Mutating an antibody Fv against HAD hydrolase

The target is HAD hydrolase: MSEDSSDWVGVDFDSTLAYLDEWQGKFHLGKPIPAMVAFVRSLLEQGKEVRVMTARVCPDPDYTEEELEEIHRLIEDWTEEHIGTRLSATCMKDRYMIALFDDKAFHVTPNTGIVHIPEDE

Our starting antibody Fv, numbered sequentially along each chain, is: VH: EVQLVQSGAEVKKPGASVKVSCKASGYTFTDYWMHWVRQAPGQGLEWIGGIEPKEIFIIYRRKFQGRVTMTADTSTSTVYMELSSLRSEDTAVYYCAREDKYSLDYWGQGTLVTVSS VL: DVQVTQSPSSLSASVGDRVTITCRSSQSHSSPSGSPYLSWYLHKPGKAPQLLIYETSNRASGVPDRFSGSGSGTDFTLTISSLQPEDFATYYCMQYFLIILTFGQGTKVEIK

Predicted complex (target, then binder):
Amino acid sequence: MSEDSSDWVGVDFDSTLAYLDEWQGKFHLGKPIPAMVAFVRSLLEQGKEVRVMTARVCPDPDYTEEELEEIHRLIEDWTEEHIGTRLSATCMKDRYMIALFDDKAFHVTPNTGIVHIPEDE
Amino acid sequence: EVQLVQSGAEVKKPGASVKVSCKASGYTFTDYWMHWVRQAPGQGLEWIGGIEPKEIFIIYRRKFQGRVTMTADTSTSTVYMELSSLRSEDTAVYYCAREDKYSLDYWGQGTLVTVSS
Amino acid sequence: DVQVTQSPSSLSASVGDRVTITCRSSQSHSSPSGSPYLSWYLHKPGKAPQLLIYETSNRASGVPDRFSGSGSGTDFTLTISSLQPEDFATYYCMQYFLIILTFGQGTKVEIK
């Protein structure tokens, strides 16, 4: 077990932290969304560990190990450049993920089966 | 000296909207989050949402999602909260409050909004 | 949804009494870095709320020594060591977690 806290906050990349208009390949990362960058900086100031939670780093039969390593590095470099802190990327949540910010997520009220669907906008 | 000055009391009918303003002075407006909190008669304090005024990050309490809109005008150092589809349960004193050190250190004087037929 | 529960909901006390109010968060954490921040407020009718304590135990500027805060994890306490006439009010704790603010239901401190 790490001697530092292992609790972390997940933040999605495409359409959440970075703009995505059209897919331009696995090595192309969009420009930062200023409001989400500011929010992530606020989380870091609060002492939270933040990880980029993204399918981009998920193993894929069509990707080499070197390509996946490059995608990891590109995301880390992007976060260092635009957020000011180098953040790890992952495609897996574990038991230490305490929150997730994602444009495709719906909230479920714990232990109830009640799903909160956003209004039509 | 930090001051948050809110717009005056409002009386509205059910189904209408209300827009409350909060003008900040005495500090760098864009360096601090602003929150809105209300208190209905006989009730406790209830957080409505918050806005980061520089990059315009906004978060709403889920219960208000879809009825509340927060905006900020950096040229006038003013934050606005608009609540739509008003019901009698929305009768409350509405406060703006500045966030510092993960707490609400300065509060506006409050704006009474009364929703009645 | 995180819930924050204050205890008691009300109490009666005399000037000079020691008063203790507790606040409990329903949020669980694996470690201290996942913990929320907690603050305490005093609220009198017709006035804006006033910050008393931030980050569990730090007194806000101008707040008298008789106010102290403590706690960790999910359990937090506000103590007024010797109640003064101006301290009869409603007290709220507030949890700050990932910019989400949650108030306790309040504790009304009344004259005995």

Every structure and outcome here is computed, and none has been measured.

We begin with arginine in place of light-chain Ser30, in CDR-L1. The serine hydrogen-bonds to target Asp7 through both backbone and side chain, and rests against target Tyr96. The calculation is indifferent, so the starting design remains the current lead. Arginine only grazes Asp7, while light-chain Ser31 and Ser33 gain hydrogen bonds to that aspartate's backbone. The losses and gains may roughly cancel.

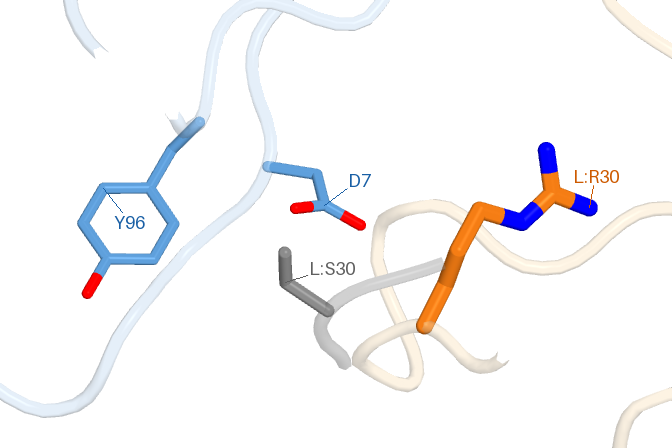
Arginine (orange) in place of light-chain Ser30 (gray), with target Asp7 and Tyr96 (blue). Here and below, any dashes link polar atoms that lie close in one sampled model; the text counts only contacts that most of the models share.

Round two puts tyrosine in place of heavy-chain Phe57, in CDR-H2, whose ring lies against Ala35, Met36 and Phe39 on a target helix. The mutation is disfavored. The variant cannot be placed reliably on the target, so we can only infer that this nonpolar patch has no room or partner for an added hydroxyl.

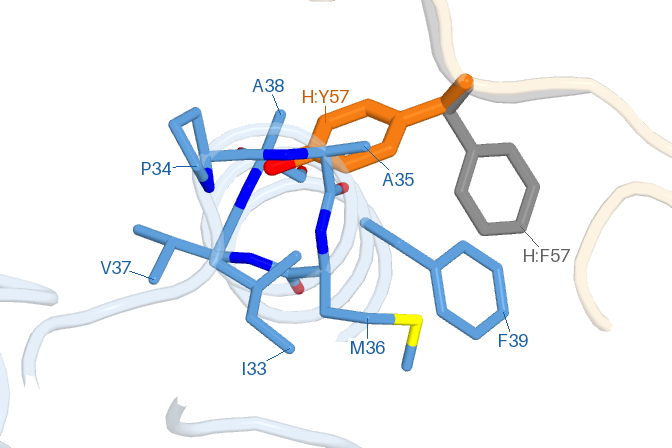
Tyrosine in place of heavy-chain Phe57, overlaid on the earlier pose, with target residues including Ala35, Met36 and Phe39.

Next comes alanine in place of light-chain Gly34, a CDR-L1 residue that just brushes target Asp7, Lys48 and Ile98. The calculation disfavors it and finds no dependable binding geometry. Glycine allows backbone angles that other residues find costly, so the loop may need that freedom, or may lack space for a methyl group.

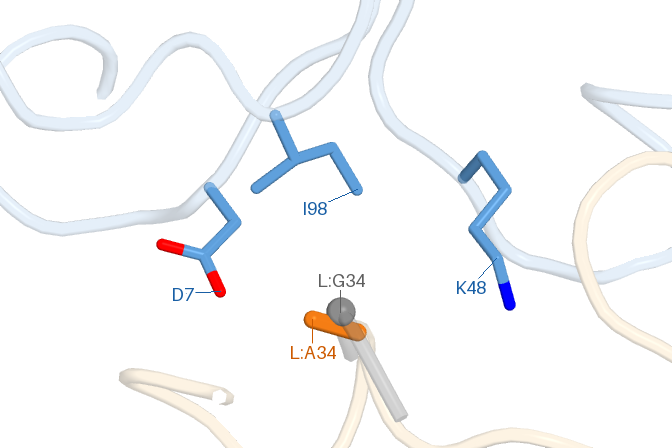
Alanine in place of light-chain Gly34, with target Asp7, Lys48 and Ile98.

Next door, we try tyrosine in place of light-chain Ser33, whose backbone hydrogen-bonds to target Lys48. This too is disfavored, and the modelled complex is uncertain. Tyrosine could in principle make the same backbone bond, so the likelier trouble is fitting a large ring where the loop runs close to the target.

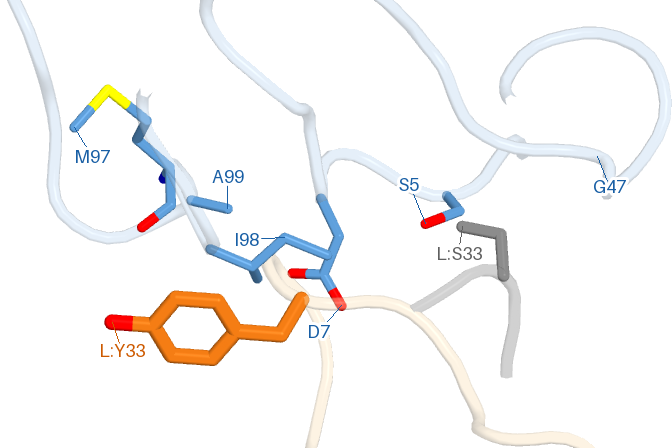
Tyrosine in place of light-chain Ser33, overlaid on the earlier pose, with target residues including Asp7, Gly47 and Ile98.

Round five puts histidine in place of heavy-chain Phe57, the ring that covers target Ala35, Met36 and Phe39. The calculation favors the current lead over this variant, which has no trustworthy placement. Histidine and tyrosine are both aromatic and both more polar than phenylalanine, which suggests that this patch prefers its ring fully nonpolar.

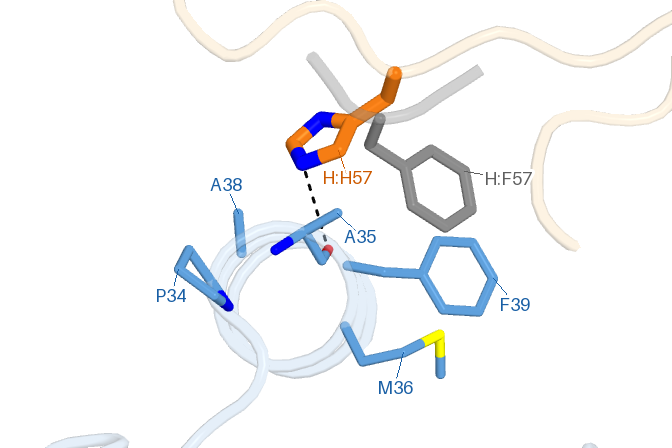
Histidine in place of heavy-chain Phe57, with target Pro34, Ala35, Met36, Ala38 and Phe39.

Now we move to CDR-H1, with tyrosine in place of heavy-chain Trp33. The tryptophan makes only glancing contact with target Phe39. This mutation is favored, and the variant becomes the current lead. The tyrosine settles against target Ser42. A smaller ring with a polar tip probably fits beside that serine better than the broad indole does.

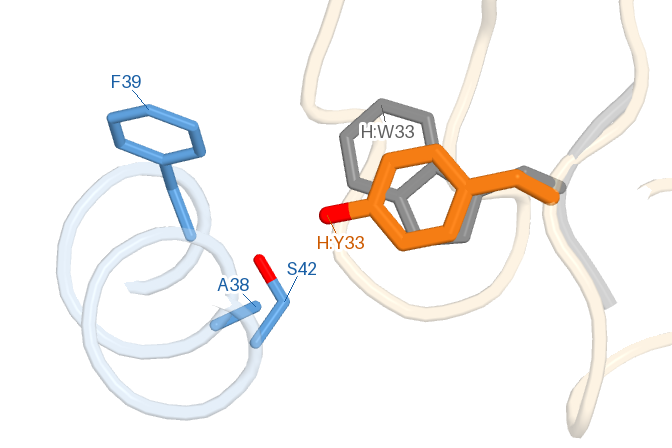
Tyrosine in place of heavy-chain Trp33, with target Ala38, Phe39 and Ser42.

Carrying that tyrosine forward, we try proline in place of light-chain Ser33, the residue with a backbone hydrogen bond to target Lys48. The calculation strongly disfavors it, and no reliable complex emerges. Proline restricts the backbone and has no amide hydrogen to donate. Taken with the tyrosine result at this position, that suggests the loop needs a small, adaptable residue here.

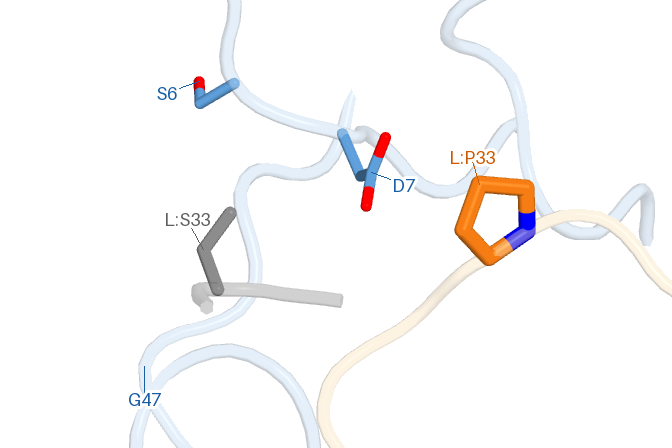
Proline in place of light-chain Ser33, overlaid on the earlier pose, with target Ser6, Asp7 and Gly47.

Round eight takes us to CDR-H3, with aspartate in place of heavy-chain Tyr102. The tyrosine hydrogen-bonds to the backbone of target Glu45 and leans on target Gln46. The variant is heavily disfavored, and its position on the target is unresolved. Aspartate is short and normally cannot donate a side-chain hydrogen bond, so it probably loses both interactions, and its charge may repel Glu45.

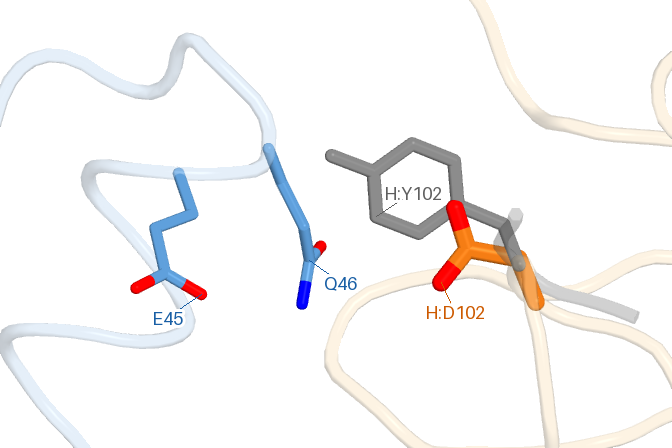
Aspartate in place of heavy-chain Tyr102, with target Glu45 and Gln46.

Back in CDR-H2, consider glycine in place of heavy-chain Ile56, which only skims target Ala35. The calculation favors this mutation, and it joins heavy-chain Tyr33 in the current lead. Glycine has the same marginal contact with Ala35, so the contacts do not explain the gain. One possibility is that the loop turns more easily beside heavy-chain Phe57.

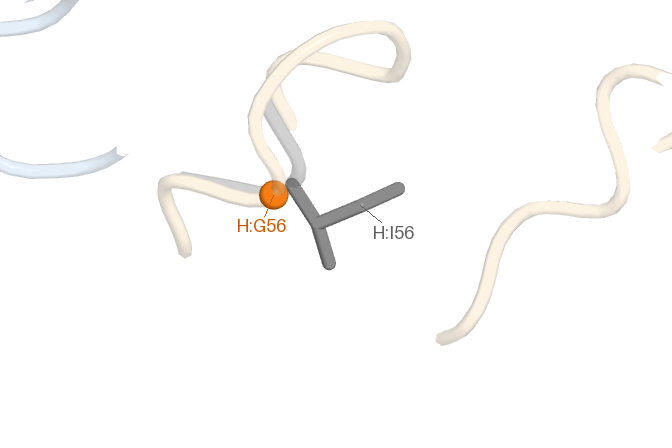
Glycine in place of heavy-chain Ile56, with no target residue near enough to be drawn.

Round ten puts arginine in place of heavy-chain Tyr102, which bonds to the backbone of target Glu45 and lies against target Gln46. The mutation is disfavored. Yet arginine keeps both interactions, and heavy-chain Arg62 gains contact with target His107, so the contacts offer no clear reason. Perhaps a rigid ring suits this helix end better than a charged side chain of either sign.

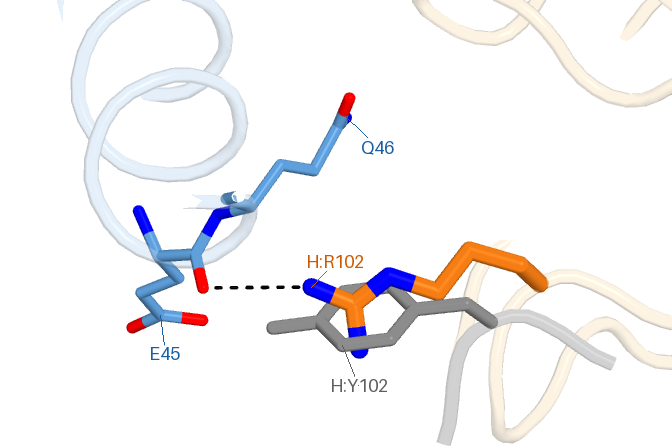
Arginine in place of heavy-chain Tyr102, with target Glu45 and Gln46.

Next is arginine in place of heavy-chain Tyr33. In the current lead, this tyrosine both rests on target Ser42 and hydrogen-bonds to it. The calculation disfavors the swap, and tyrosine stays. Arginine hardly engages Ser42, and the losses spread: heavy-chain Glu55 comes off target Pro34, heavy-chain Phe57 comes off target Met36, and heavy-chain Tyr102 loses its bond to target Glu45. Tyrosine seems to seat the heavy chain along this helix better than flexible arginine or bulky tryptophan does.

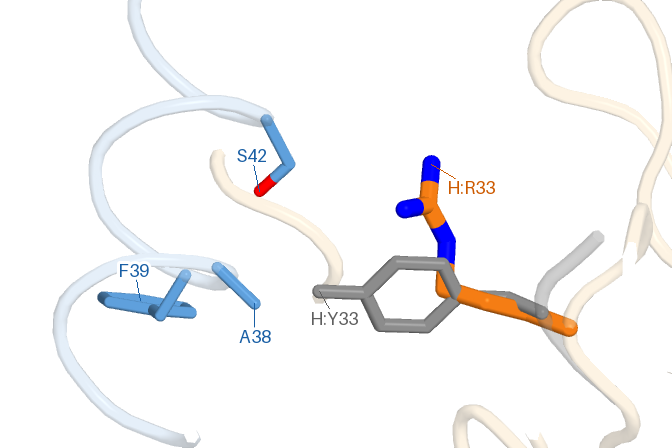
Arginine in place of heavy-chain Tyr33, with target Ala38, Phe39 and Ser42.

In CDR-L3, we try leucine in place of light-chain Ile99, which sits against target Phe39. This variant is disfavored. Leucine still meets Phe39, and light-chain Ser33 gains a hydrogen bond to target Asp7, so the contacts leave the result unexplained. Shape may matter, since isoleucine branches at the beta carbon, next to the backbone, and leucine branches one carbon farther out.

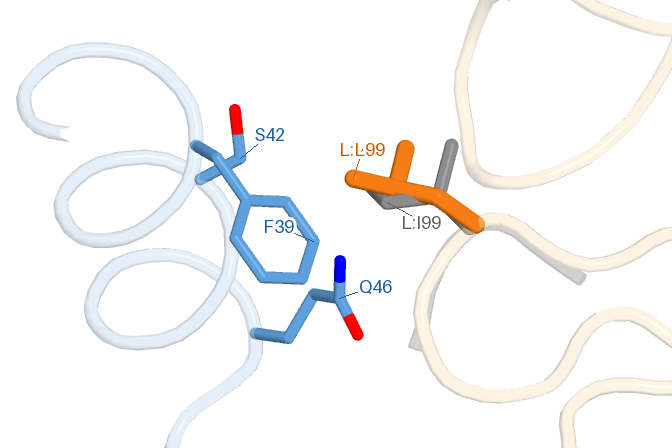
Leucine in place of light-chain Ile99, with target Phe39, Ser42 and Gln46.

Round thirteen puts tyrosine in place of light-chain Ser35, in CDR-L1, whose backbone hydrogen-bonds to target Lys48. The mutation is neither favored nor disfavored, and the current lead keeps its serine. The backbone bond survives and the ring adds no contact, so the side chain probably matters little here.

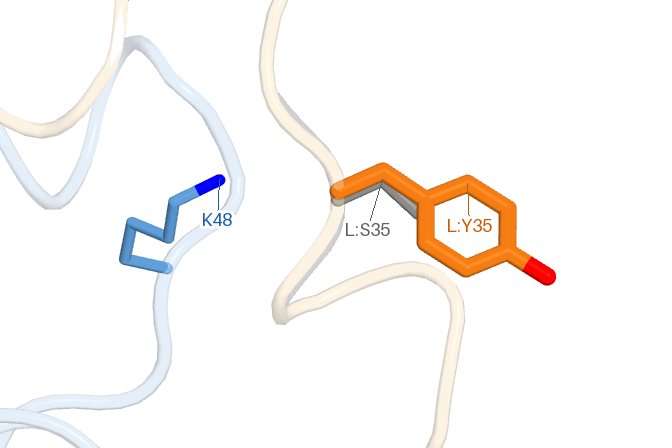
Tyrosine in place of light-chain Ser35, with target Lys48.

Now take threonine in place of light-chain Ile99, the CDR-L3 residue resting on target Phe39. The calculation strongly favors it, and it enters the current lead. Threonine trades the Phe39 contact for a hydrogen bond to target Gln46. Light-chain Tyr96 also gains a bond to Gln46, although heavy-chain Tyr33 loses its bond to target Ser42. Threonine keeps the beta branch that leucine lacks and adds a hydroxyl, so the gain plausibly comes from satisfying the glutamine's amide while preserving the local shape.

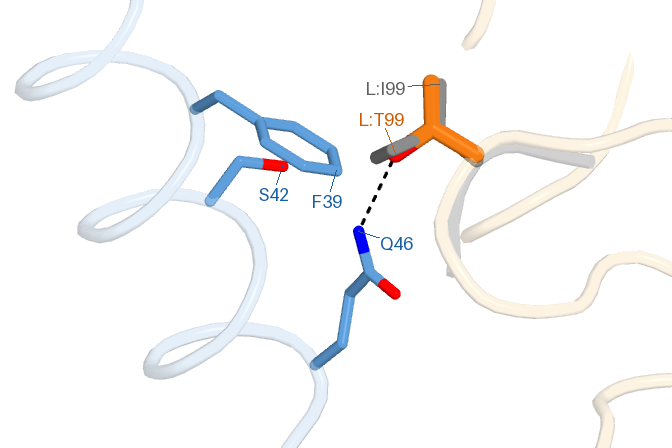
Threonine in place of light-chain Ile99, with target Phe39, Ser42 and Gln46.

That gives us the best design overall, with tyrosine in place of heavy-chain Trp33, glycine in place of heavy-chain Ile56 and threonine in place of light-chain Ile99. It is strongly favored over the start, and its interface is predicted with confidence.

Its sequence is: VH: EVQLVQSGAEVKKPGASVKVSCKASGYTFTDYYMHWVRQAPGQGLEWIGGIEPKEGFIIYRRKFQGRVTMTADTSTSTVYMELSSLRSEDTAVYYCAREDKYSLDYWGQGTLVTVSS VL: DVQVTQSPSSLSASVGDRVTITCRSSQSHSSPSGSPYLSWYLHKPGKAPQLLIYETSNRASGVPDRFSGSGSGTDFTLTISSLQPEDFATYYCMQYFLTILTFGQGTKVEIK

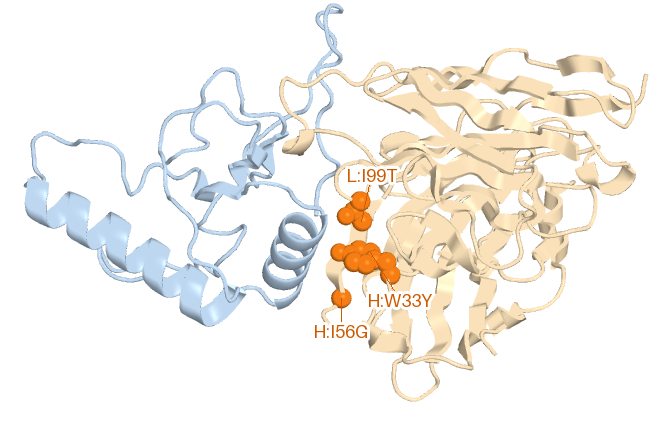
The whole final complex, with the target pale blue, the binder pale orange and the side chains that differ from the start as orange spheres.

So what does this target want from a binder? Along the target helix from Pro34 to Gln46, the predictions favor chemistry that follows the surface from nonpolar to polar. They favor a nonpolar ring, heavy-chain Phe57, over target Ala35, Met36 and Phe39, and a tyrosine at heavy-chain position 33 beside target Ser42. At the helix end, they favor heavy-chain Tyr102 reaching the backbone of target Glu45, and a small, beta-branched, polar residue, light-chain Thr99, joining light-chain Tyr96 in bonding to target Gln46. Glycine is preferred to isoleucine at heavy-chain position 56, for reasons that remain unclear.

Against target Asp7 and Lys48, the predictions favor keeping light-chain Ser33 and Gly34 small, while light-chain positions 30 and 35 each tolerate the larger residue tried. The modelled interface also includes light-chain Phe97 on target Ile98, light-chain Leu98 on target Val9, Leu43 and Lys48, heavy-chain Glu55 on target Pro34 and Ala38, and heavy-chain Arg62 on target His107 and His116, though no round tests them.

The predictions favor avoiding a more polar ring at heavy-chain position 57, arginine at heavy-chain position 33, charge at heavy-chain position 102, leucine at light-chain position 99, and added bulk or stiffness at light-chain positions 33 and 34.